The target is the [ribosomal protein bS18]-alanine N-acetyltransferase of Rhodobacterales. The site spans several strands and their neighbouring helices and loops, a surface that mixes hydrophobic and charged side chains.

Target sequence: MTPEQLEAIHEAAFTQTRPWSASEFSSFLESPLCFLVTNDESFALGRVIGPEAELLTLAVHPMTQGKGLGRICLEQFESAAQIRGAEESFLEVAADNTPAISLYKTNGYTQISHRKNYYETTDGTRRDALIFRKSLIF

Starting design, a 68-residue minibinder: MKRYVRVVRYMIENTTDEALRAELEELLAAIYAADDSDEADQAIFDRVWPLAKEYAYLVLGVSPPYLQ

Modelled complex:
């Protein structure tokens, strides 16, 4: 999957915030800290810093939603992070992104932080972010 | 809170930004000084999280990460 394809999927999936550009995706993919997992019209971009993984973004094209691709991408991200030495996984999610929150909660993530007015939406309003965590070791 | 020590040390060893390194070194000292309470753990996380994002931003040369 090319940076331009990632941009297109991200833009289609994230209409409330600034979508990441192909240039930004290219820069992430050049980093040794970052890795990509893909499935059809879905992907997850992650990074590992020592024992900590972060899910940077997970996008499922709206045309393919409802097929469990989000869960599959999340599981692939977690496996790839574990191979890279991660013992914990963290992510940020918009507080009003109910489908994503449900995905994370049903896959073992728990909320550990609430950041008020963390990001700006495309209409200029600000939204809260939640930070979730999951242990990747048993 | 020893789990934060490994990630903070990794960033200290790999950043080229002297201001960020100084901040991380101060944070590492605070981690060693903290008690084991849940309040101290949360306070440390609240400091580590944004610095990890700043570290990644500097390494990647892009804007800070956005929400999914």
């Amino acid at each position: 999957m090319t940076p331009e394809q990632l941009e297109a999927i991200h833009e289609a999936a994230f209409t409330q915030t600034r979508p990441w550009s192909a240039s930004e995706f290219s820069s992430f993919l050049e980093s040794p800290l970052c890795f990509l997992v893909t499935n059809d019209e879905s992907f997850a971009l992650g990074r590992v810093i020592g024992p900590e993984a972060e899910l940077l973004t997970l996008a499922v094209h709206p045309m393919t939603q409802g097929k469990g691709l989000g869960r599959i991408c999340l599981e692939q991200f977690e496996s790839a992070a574990q191979i890279r030495g991660a013992e914990e996984s963290f992510l940020e999610v918009a507080a009003d992104n109910t489908p994503a929150i449900s995905l994370y909660k049903t896959n073992g993530y728990t909320q550990i932080s609430h950041r008020k007015n963390y990001y700006e939406t495309t209409d200029g309003t600000r939204r809260d972010a939640l930070i979730f965590r999951k242990s990747l070791i048993f | 809170m020893k789990r934060y020590v490994r990630v903070v040390r990794y960033m200290i060893e790999n950043t080229t930004d002297e201001a960020l390194r100084a901040e991380l070194e101060e944070l590492l000292a605070a981690i060693y000084a903290a008690d084991d309470s849940d309040e101290a753990d949360q306070a440390i996380f609240d400091r580590v999280w944004p610095l990890a994002k700043e570290y990644a931003y500097l390494v990647l040369g892009v804007s800070p990460p956005y929400l999914q």

All structures and binding effects described here are computed, not measured.

## Trial 1: V7S

Val7, in the binder's first helix, rests against target Ile49, Pro51 and Glu52. In the V7S variant, the binder's predicted hold on the target is stronger. Ser7 only grazes Pro51 and Glu52, but the pose shifts: binder Tyr10 replaces Arg6 against Pro51, and binder Val59 reaches Ile49. The gain may come from this resettling around a smaller side chain. V7S becomes the current lead.

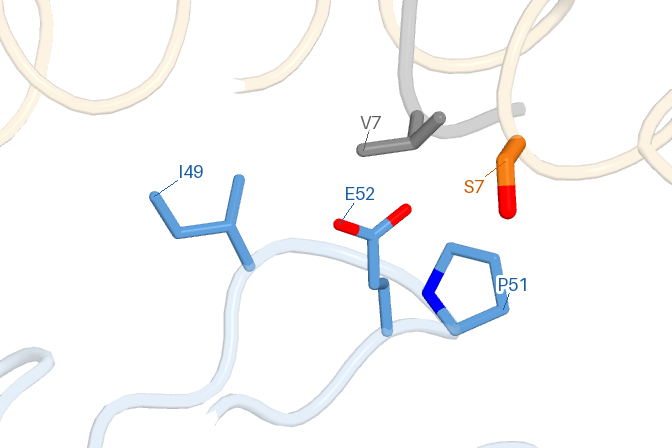
V7S with target Ile49, Pro51 and Glu52; the old side chain is gray, the new one orange and target residues blue. Here and below, any dashes link polar atoms that lie close in one sampled model; the discussion ignores those that don't recur across predictions.

## Trial 2: P65K

Pro65, in the binder's tail loop, lies against target Trp20 and Phe28. The P65K variant is predicted to bind about as tightly as the current lead, which stays. Lysine finds no lasting partner, while binder Tyr66 picks up target Glu24, so the proline's contacts seem dispensable.

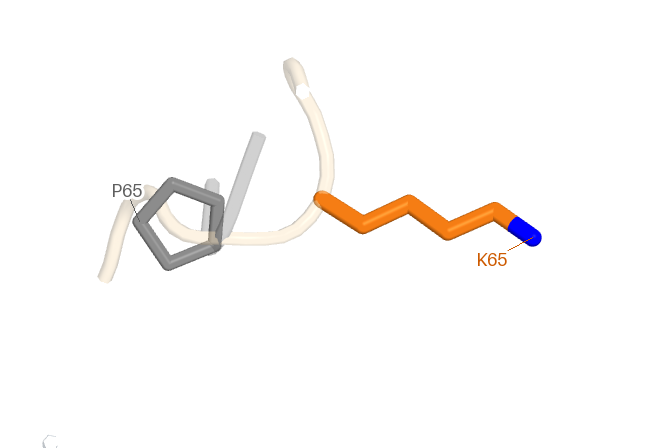
P65K, with the old binder laid onto the new pose and no target residue near enough to draw.

## Trial 3: F45I

Phe45, in the binder's third helix, covers target Phe90, Ile112, Ser113 and Ile131. F45I weakens predicted binding and is dropped. The variant has no reliable pose, but a shorter, branched side chain plausibly cannot span this largely hydrophobic patch as the ring does.

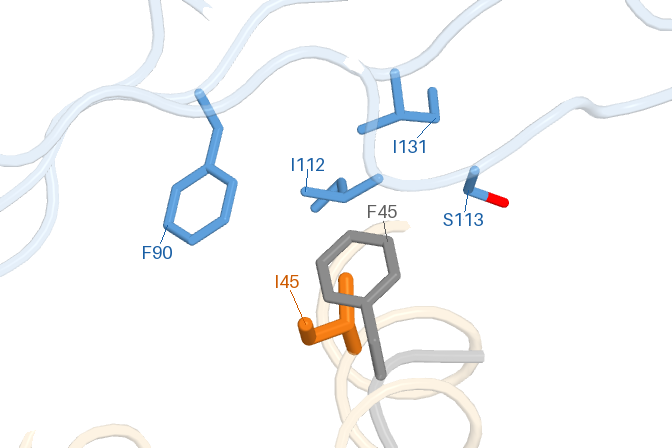
F45I with target Phe90, Ile112, Ser113 and Ile131.

## Trial 4: W49K

One turn along, binder Trp49 contacts target Phe90, Glu92 and Ile131 and donates a hydrogen bond to Glu92. With W49K, the modelled hold is far weaker, so tryptophan stays. The variant cannot be placed with confidence. Lysine could in principle pair with the glutamate, but probably cannot replace the indole's broad packing surface.

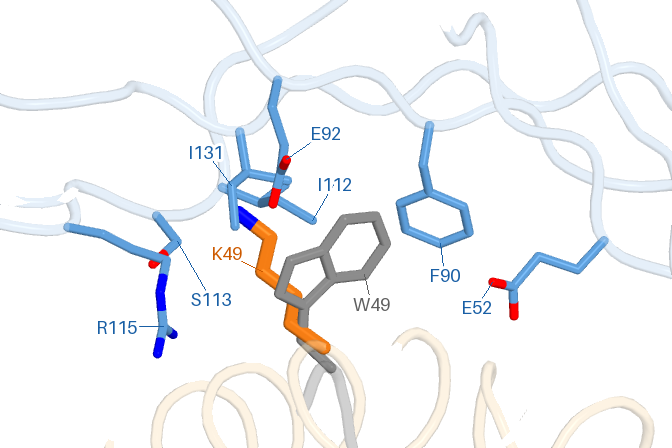
W49K laid onto the earlier pose, with target residues including Phe90, Glu92 and Ile131.

## Trial 5: Y66F

Tyr66, in the binder's tail, only brushes target Glu54, Glu92 and Tyr118. The Y66F variant is expected to bind about as well as the current lead and is not adopted. Phe66 skims target Arg18 and Tyr119, and binder Leu67 gains contact with Tyr119. The hydroxyl appears to contribute little.

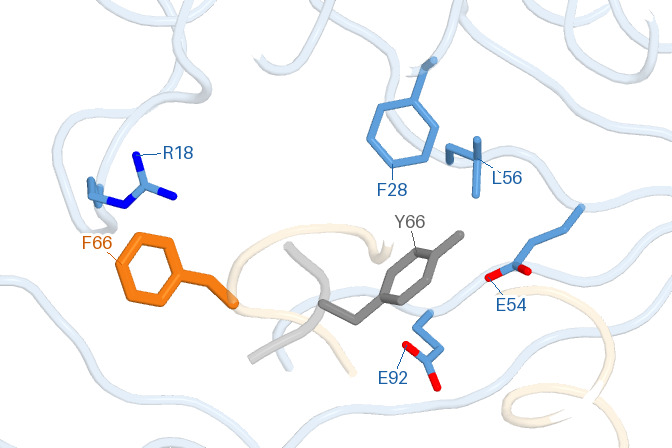
Y66F with target Arg18, Phe28, Glu54, Leu56 and Glu92.

## Trial 6: Q42G

Binder Gln42, in the third helix, hydrogen-bonds to the backbone of target Ile112. Q42G leaves predicted binding essentially as it is, and the current lead stands. Glycine loses the bond, while the tail gains contacts with target Phe14, Thr57 and Tyr119. Either the bond is worth little or those contacts offset its loss.

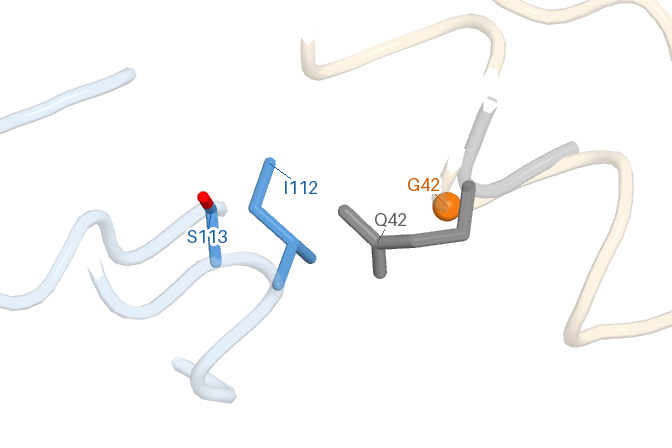
Q42G with target Ile112 and Ser113.

## Trial 7: Q42Y+V59Y+V62Y+P65R

Binder Gln42 bonds to target Ile112, and Val59, late in the third helix, touches target Ile49. In the tail, Val62 meets target Ser27 and Phe28, and Pro65 meets Trp20 and Phe28. With all four mutated, the predicted hold is weaker, and the set is dropped. No dependable pose emerges. Three new tyrosines may crowd the interface, but no single mutation can be blamed.

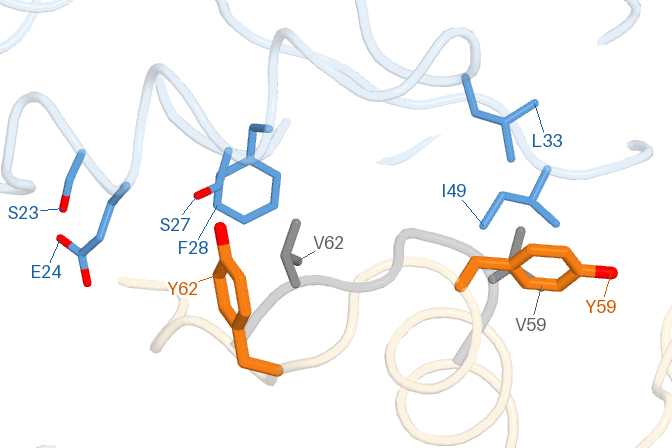
V62Y and V59Y laid onto the earlier pose, with target residues including Ser27, Phe28, Leu33 and Ile49.

## Trial 8: L60D

Leu60, near the end of the binder's third helix, sits among target Phe28, Leu33, Cys34 and Ile49. The L60D variant is predicted to bind far more tightly than the current lead and replaces it. Asp60 forms a salt bridge with target Arg47 and a hydrogen bond with Ser31. A spot that looks hydrophobic thus offers polar partners, and satisfying them probably outweighs the lost packing. Changes elsewhere may help, including a new hydrogen bond from binder Tyr4 to target Arg133.

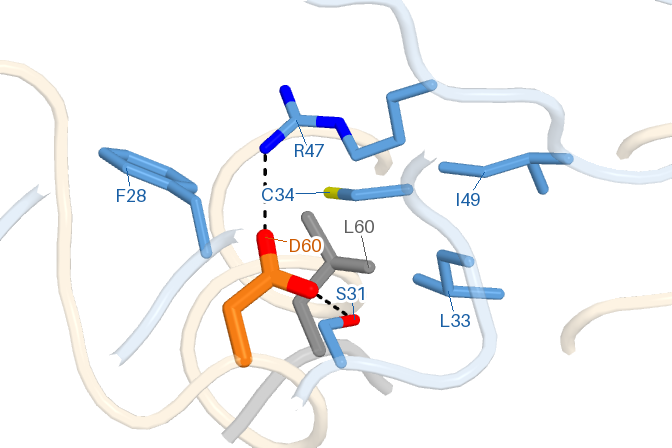
L60D with target Phe28, Ser31, Leu33, Cys34, Arg47 and Ile49.

## Trial 9: V59A

Binder Val59 now nestles against target Pro32 and Leu33. V59A weakens computed binding, so valine stays. Alanine hardly reaches Leu33, and binder Arg3 loses its packing against target Arg133. Valine's two extra methyl groups are probably needed to meet this nonpolar stretch of loop.

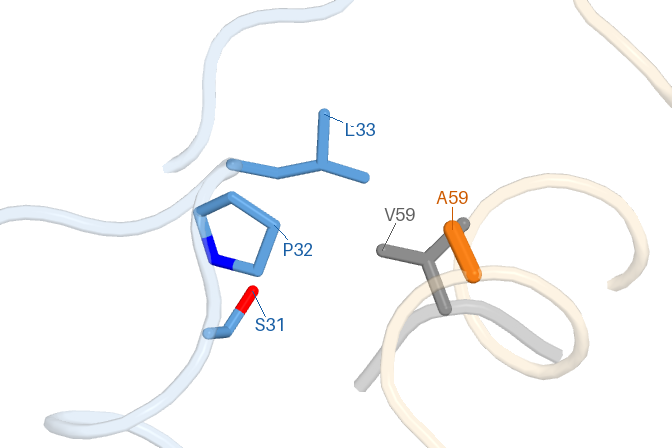
V59A with target Ser31, Pro32 and Leu33.

## Trial 10: R3W+Y4N+W49G+Y55F

Near the binder's N-terminus, Arg3 pairs with target Glu88 and Tyr4 bonds to target Arg133. In the third helix, Trp49 covers the target's Phe90 patch and Tyr55 touches its Leu33 and Ile49. This variant's predicted hold is far weaker, and it is discarded. Trp3 packs without the salt bridge, Asn4 loses the hydrogen bond, Phe55 keeps only Ile49, and Gly49 makes no stable contact. Given W49K, losing the indole is a likely contributor, though it is not isolated here.

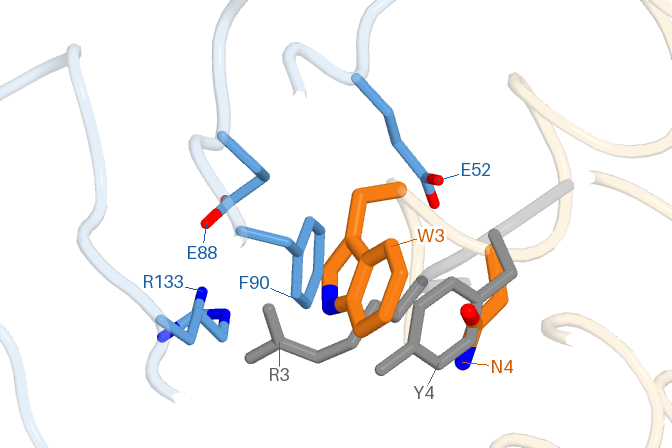
R3W and Y4N with target Glu52, Glu88, Phe90 and Arg133.

## Trial 11: S7Y+Y55M+V59F+P65W

Binder Ser7 now hydrogen-bonds to target Glu52, Tyr55 and Val59 share target Leu33, and Pro65 touches target Arg18, Trp20 and Glu24. The variant is predicted to bind far less tightly than the current lead, which stays. Tyr7 reaches target Arg47 and Ile49, Trp65 moves to target Arg126, and neither Met55 nor Phe59 keeps steady contact. The added bulk may prevent the third helix from seating against Leu33.

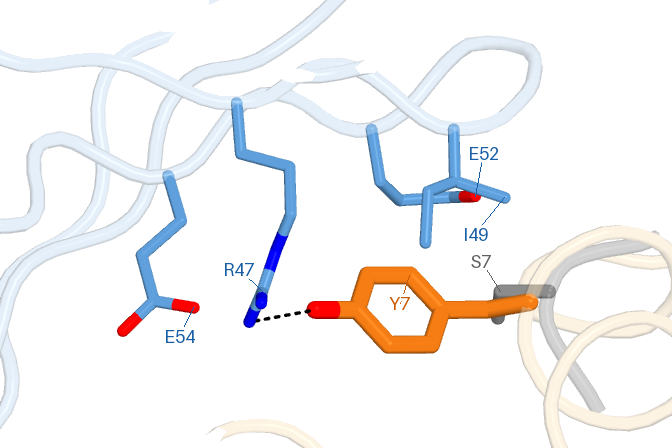
S7Y, with the old binder laid onto the new pose, beside target Arg47, Ile49, Glu52 and Glu54.

## Trial 12: Y10F+V59A+V62F+P65E

Binder Tyr10, in the first helix, lies on target Ile49 and Gly50, and Val59 on target Pro32 and Leu33. Val62 meets the target helix at Glu24, Ser27 and Phe28, with Pro65 nearby on Trp20. Together the mutations greatly weaken predicted binding and are dropped. Phe10 keeps its contacts, but Phe62 loses Ser27, and Ala59 and Glu65 make only glancing contact. V59A is unfavorable alone and probably explains part of the loss.

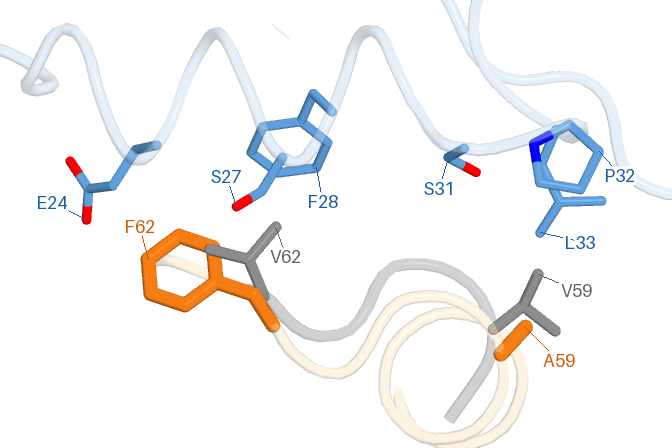
V62F and V59A with target Glu24, Ser27, Phe28, Ser31, Pro32 and Leu33.

## Trial 13: F45L+D60E+S63R+P65L

Binder Phe45 covers target Phe90, Ile112 and Ile131, and Asp60 engages target Ser31 and Arg47. In the tail, Ser63 grazes target Phe28 and Pro65 rests on Trp20. With these mutations, the modelled hold is weaker, and the current lead stands. Leu45 retains only Ile112, while Glu60 keeps the salt bridge but loses the Ser31 hydrogen bond. Arg63 and Leu65 make little contact. Even conservative swaps may spoil the fit, though their effects cannot be separated here.

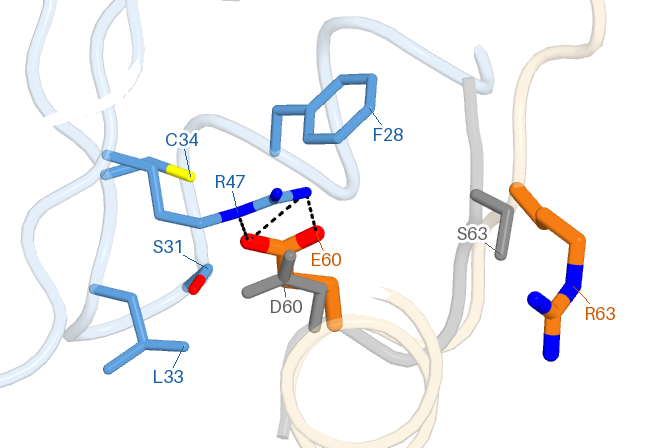
D60E and S63R with target Phe28, Ser31, Leu33, Cys34 and Arg47.

## Trial 14: Y10N+A52M+Y55F+A56V

Binder Tyr10 and Tyr55 both lean on target Ile49. In the third helix, Ala52 just reaches that residue and Ala56 touches target Arg47. The variant is expected to bind far less tightly than the current lead and is set aside. Met52 gains packing on Ile49 and Val56 keeps Arg47, but Asn10 nearly loses contact and Phe55 leaves target Leu33. Losing the ring at position 10 and crowding at the former alanines are both plausible causes.

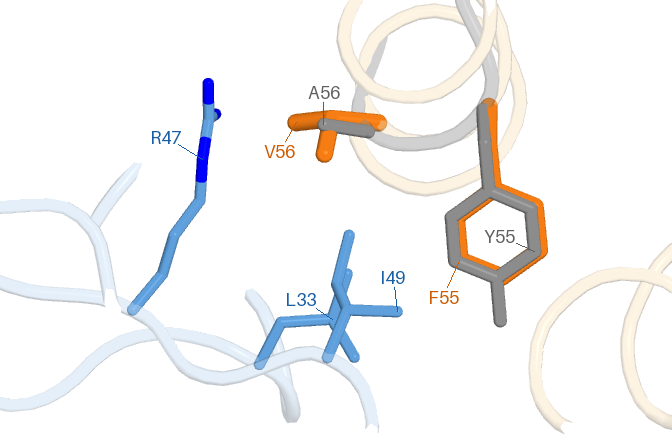
A56V and Y55F with target Leu33, Arg47 and Ile49.

## Trial 15: P65E

Binder Pro65 contacts target Arg18, Trp20 and Glu24. On its own, P65E leaves predicted binding about the same and is not adopted. Glu65 trades that packing for a backbone hydrogen bond to Trp20. With lysine also tolerated earlier, charge seems to matter little at this position.

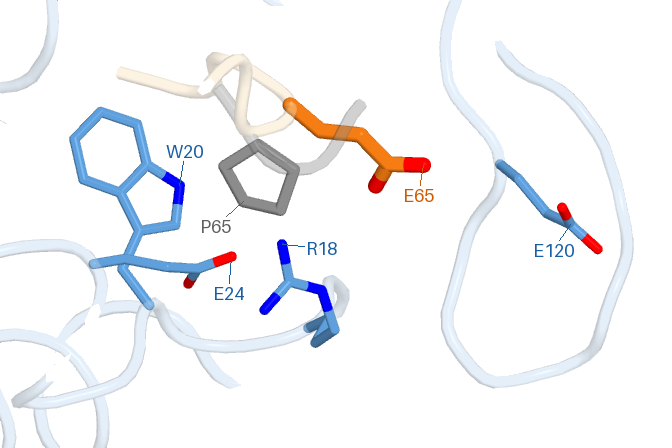
P65E with target Arg18, Trp20, Glu24 and Glu120.

## Trial 16: R6W+K53P+P65W+Y66I

Binder Arg6, in the first helix, pairs with target Glu87, and Lys53, in the third, with target Glu54 and Glu92. In the tail, Pro65 touches target Trp20, and Tyr66 touches Thr17 and Tyr119. The variant's computed hold is far weaker, and it is discarded. It adopts a different pose, with Trp6 along target residues 49 to 52 and the other three largely disengaged. Lost salt bridges and a proline within a helix could each contribute.

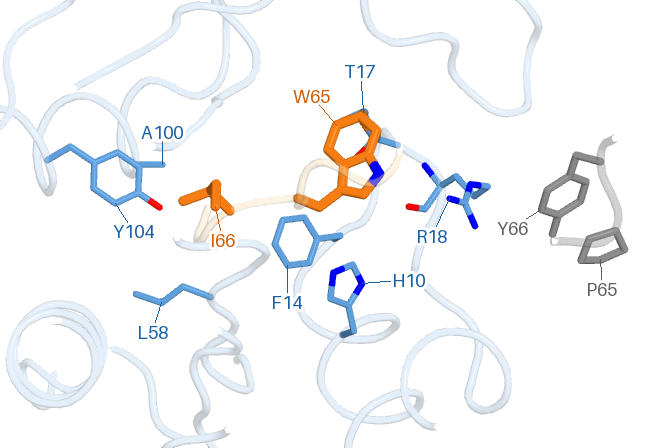
Y66I and P65W, with the old binder laid onto the new pose, near target residues including Thr17, Arg18 and Leu58.

## Trial 17: D41E+Y55F+V62F+P65E

Binder Asp41, in the third helix, pairs with target Arg133. Tyr55 touches target Leu33 and Ile49, while Val62 and Pro65 share target Glu24. The variant is predicted to bind less tightly than the current lead, which stays. Glu41 and Phe55 preserve their contacts, but Phe62 loses Glu24, Glu65 has no steady partner, and binder Asp60 loses packing against target Ser31. The larger residue at 62 may disturb its neighbours.

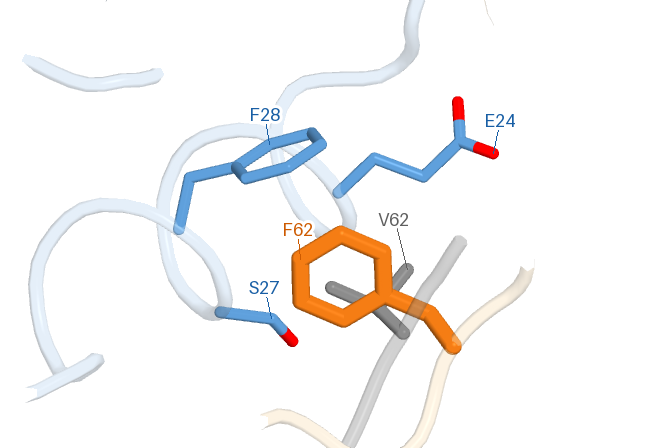
V62F with target Glu24, Ser27 and Phe28.

## Trial 18: Y10F+V48Q+Y55F+P65E

Binder Tyr10 and Tyr55 share target Ile49, Pro65 rests on target Trp20, and Val48, in the third helix, has no consistent target contact. In this variant the predicted hold is stronger, and all four mutations enter the current lead. Gln48 hydrogen-bonds to target Glu52, Phe10 adds target Leu33, and Phe55 keeps its contacts. Glu65 makes a backbone hydrogen bond to Trp20 and touches target Tyr119, while binder Gln68 gains bonds to target Leu58 and Tyr104. The added hydrogen bonds and packing plausibly help, but no mutation can be credited alone.

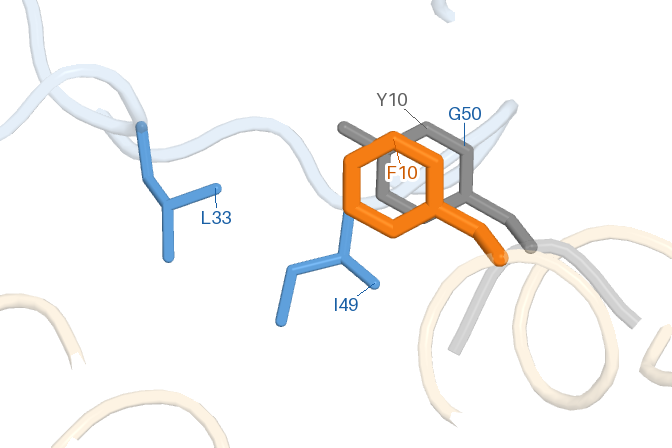
Y10F with target Leu33, Ile49 and Gly50.

## Trial 19: V62F

Binder Val62 still sits against target Glu24, Ser27 and Phe28. V62F alone greatly weakens predicted binding, so valine stays. Phe62 loses Glu24, binder Asp60 loses packing against target Phe28 and Ser31, and binder Phe10 leaves target Leu33. The ring seems too large for this spot, consistent with the losses in all three combinations that put an aromatic residue here.

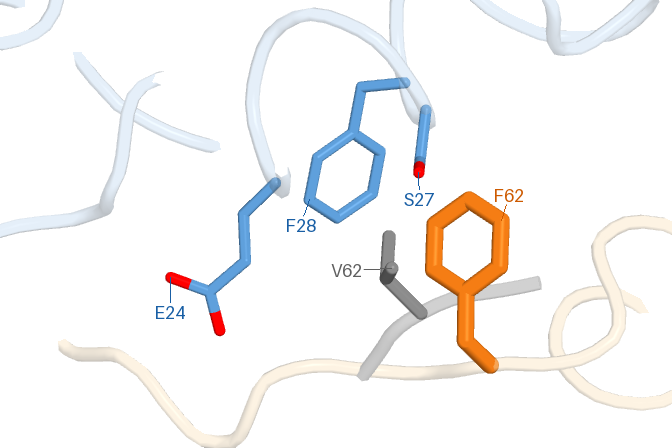
V62F with target Glu24, Ser27 and Phe28.

## The overall best design

The best design is that of trial 18, carrying V7S+Y10F+V48Q+Y55F+L60D+P65E. It is predicted to bind far better than the starting design, with a confidently modelled interface.

Final sequence: MKRYVRSVRFMIENTTDEALRAELEELLAAIYAADDSDEADQAIFDRQWPLAKEFAYLVDGVSPEYLQ

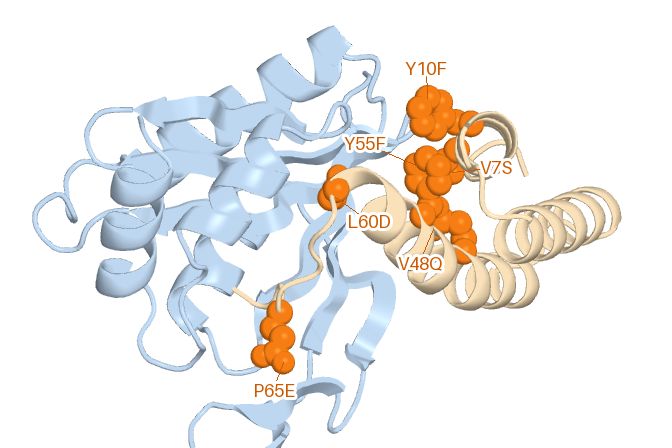
The final complex, with the target pale blue, the binder pale orange and side chains that differ from the start as orange spheres.

## What this target wants from a binder

The predictions favor large aromatic side chains at binder positions 45 and 49. Phenylalanine and tryptophan together cover target Phe90, Ile112 and Ile131, and the indole also bonds to Glu92. At position 60 they favor aspartate, which reaches target Arg47 and Ser31 and gives the largest predicted gain. On either side, valine suits position 59 against target Pro32 and Leu33, and position 62 against the target helix. Serine is preferred to valine at position 7.

Other preferences rest on combined mutations and modelled contacts, so they are less certain. These include rings at binder positions 10 and 55 around target Leu33 and Ile49, and glutamine at 48 facing target Glu52. Binder Arg3, Arg6 and Lys53 likewise supply positive partners for the target's glutamates. Positions 42, 65 and 66 tolerate the single mutations tried.

The predictions argue against removing the rings at 45 or 49, shrinking 59 to alanine, or placing an aromatic side chain at 62. Overall, they favor side chains sized to each hydrophobic patch, with polar groups placed where the target offers a partner.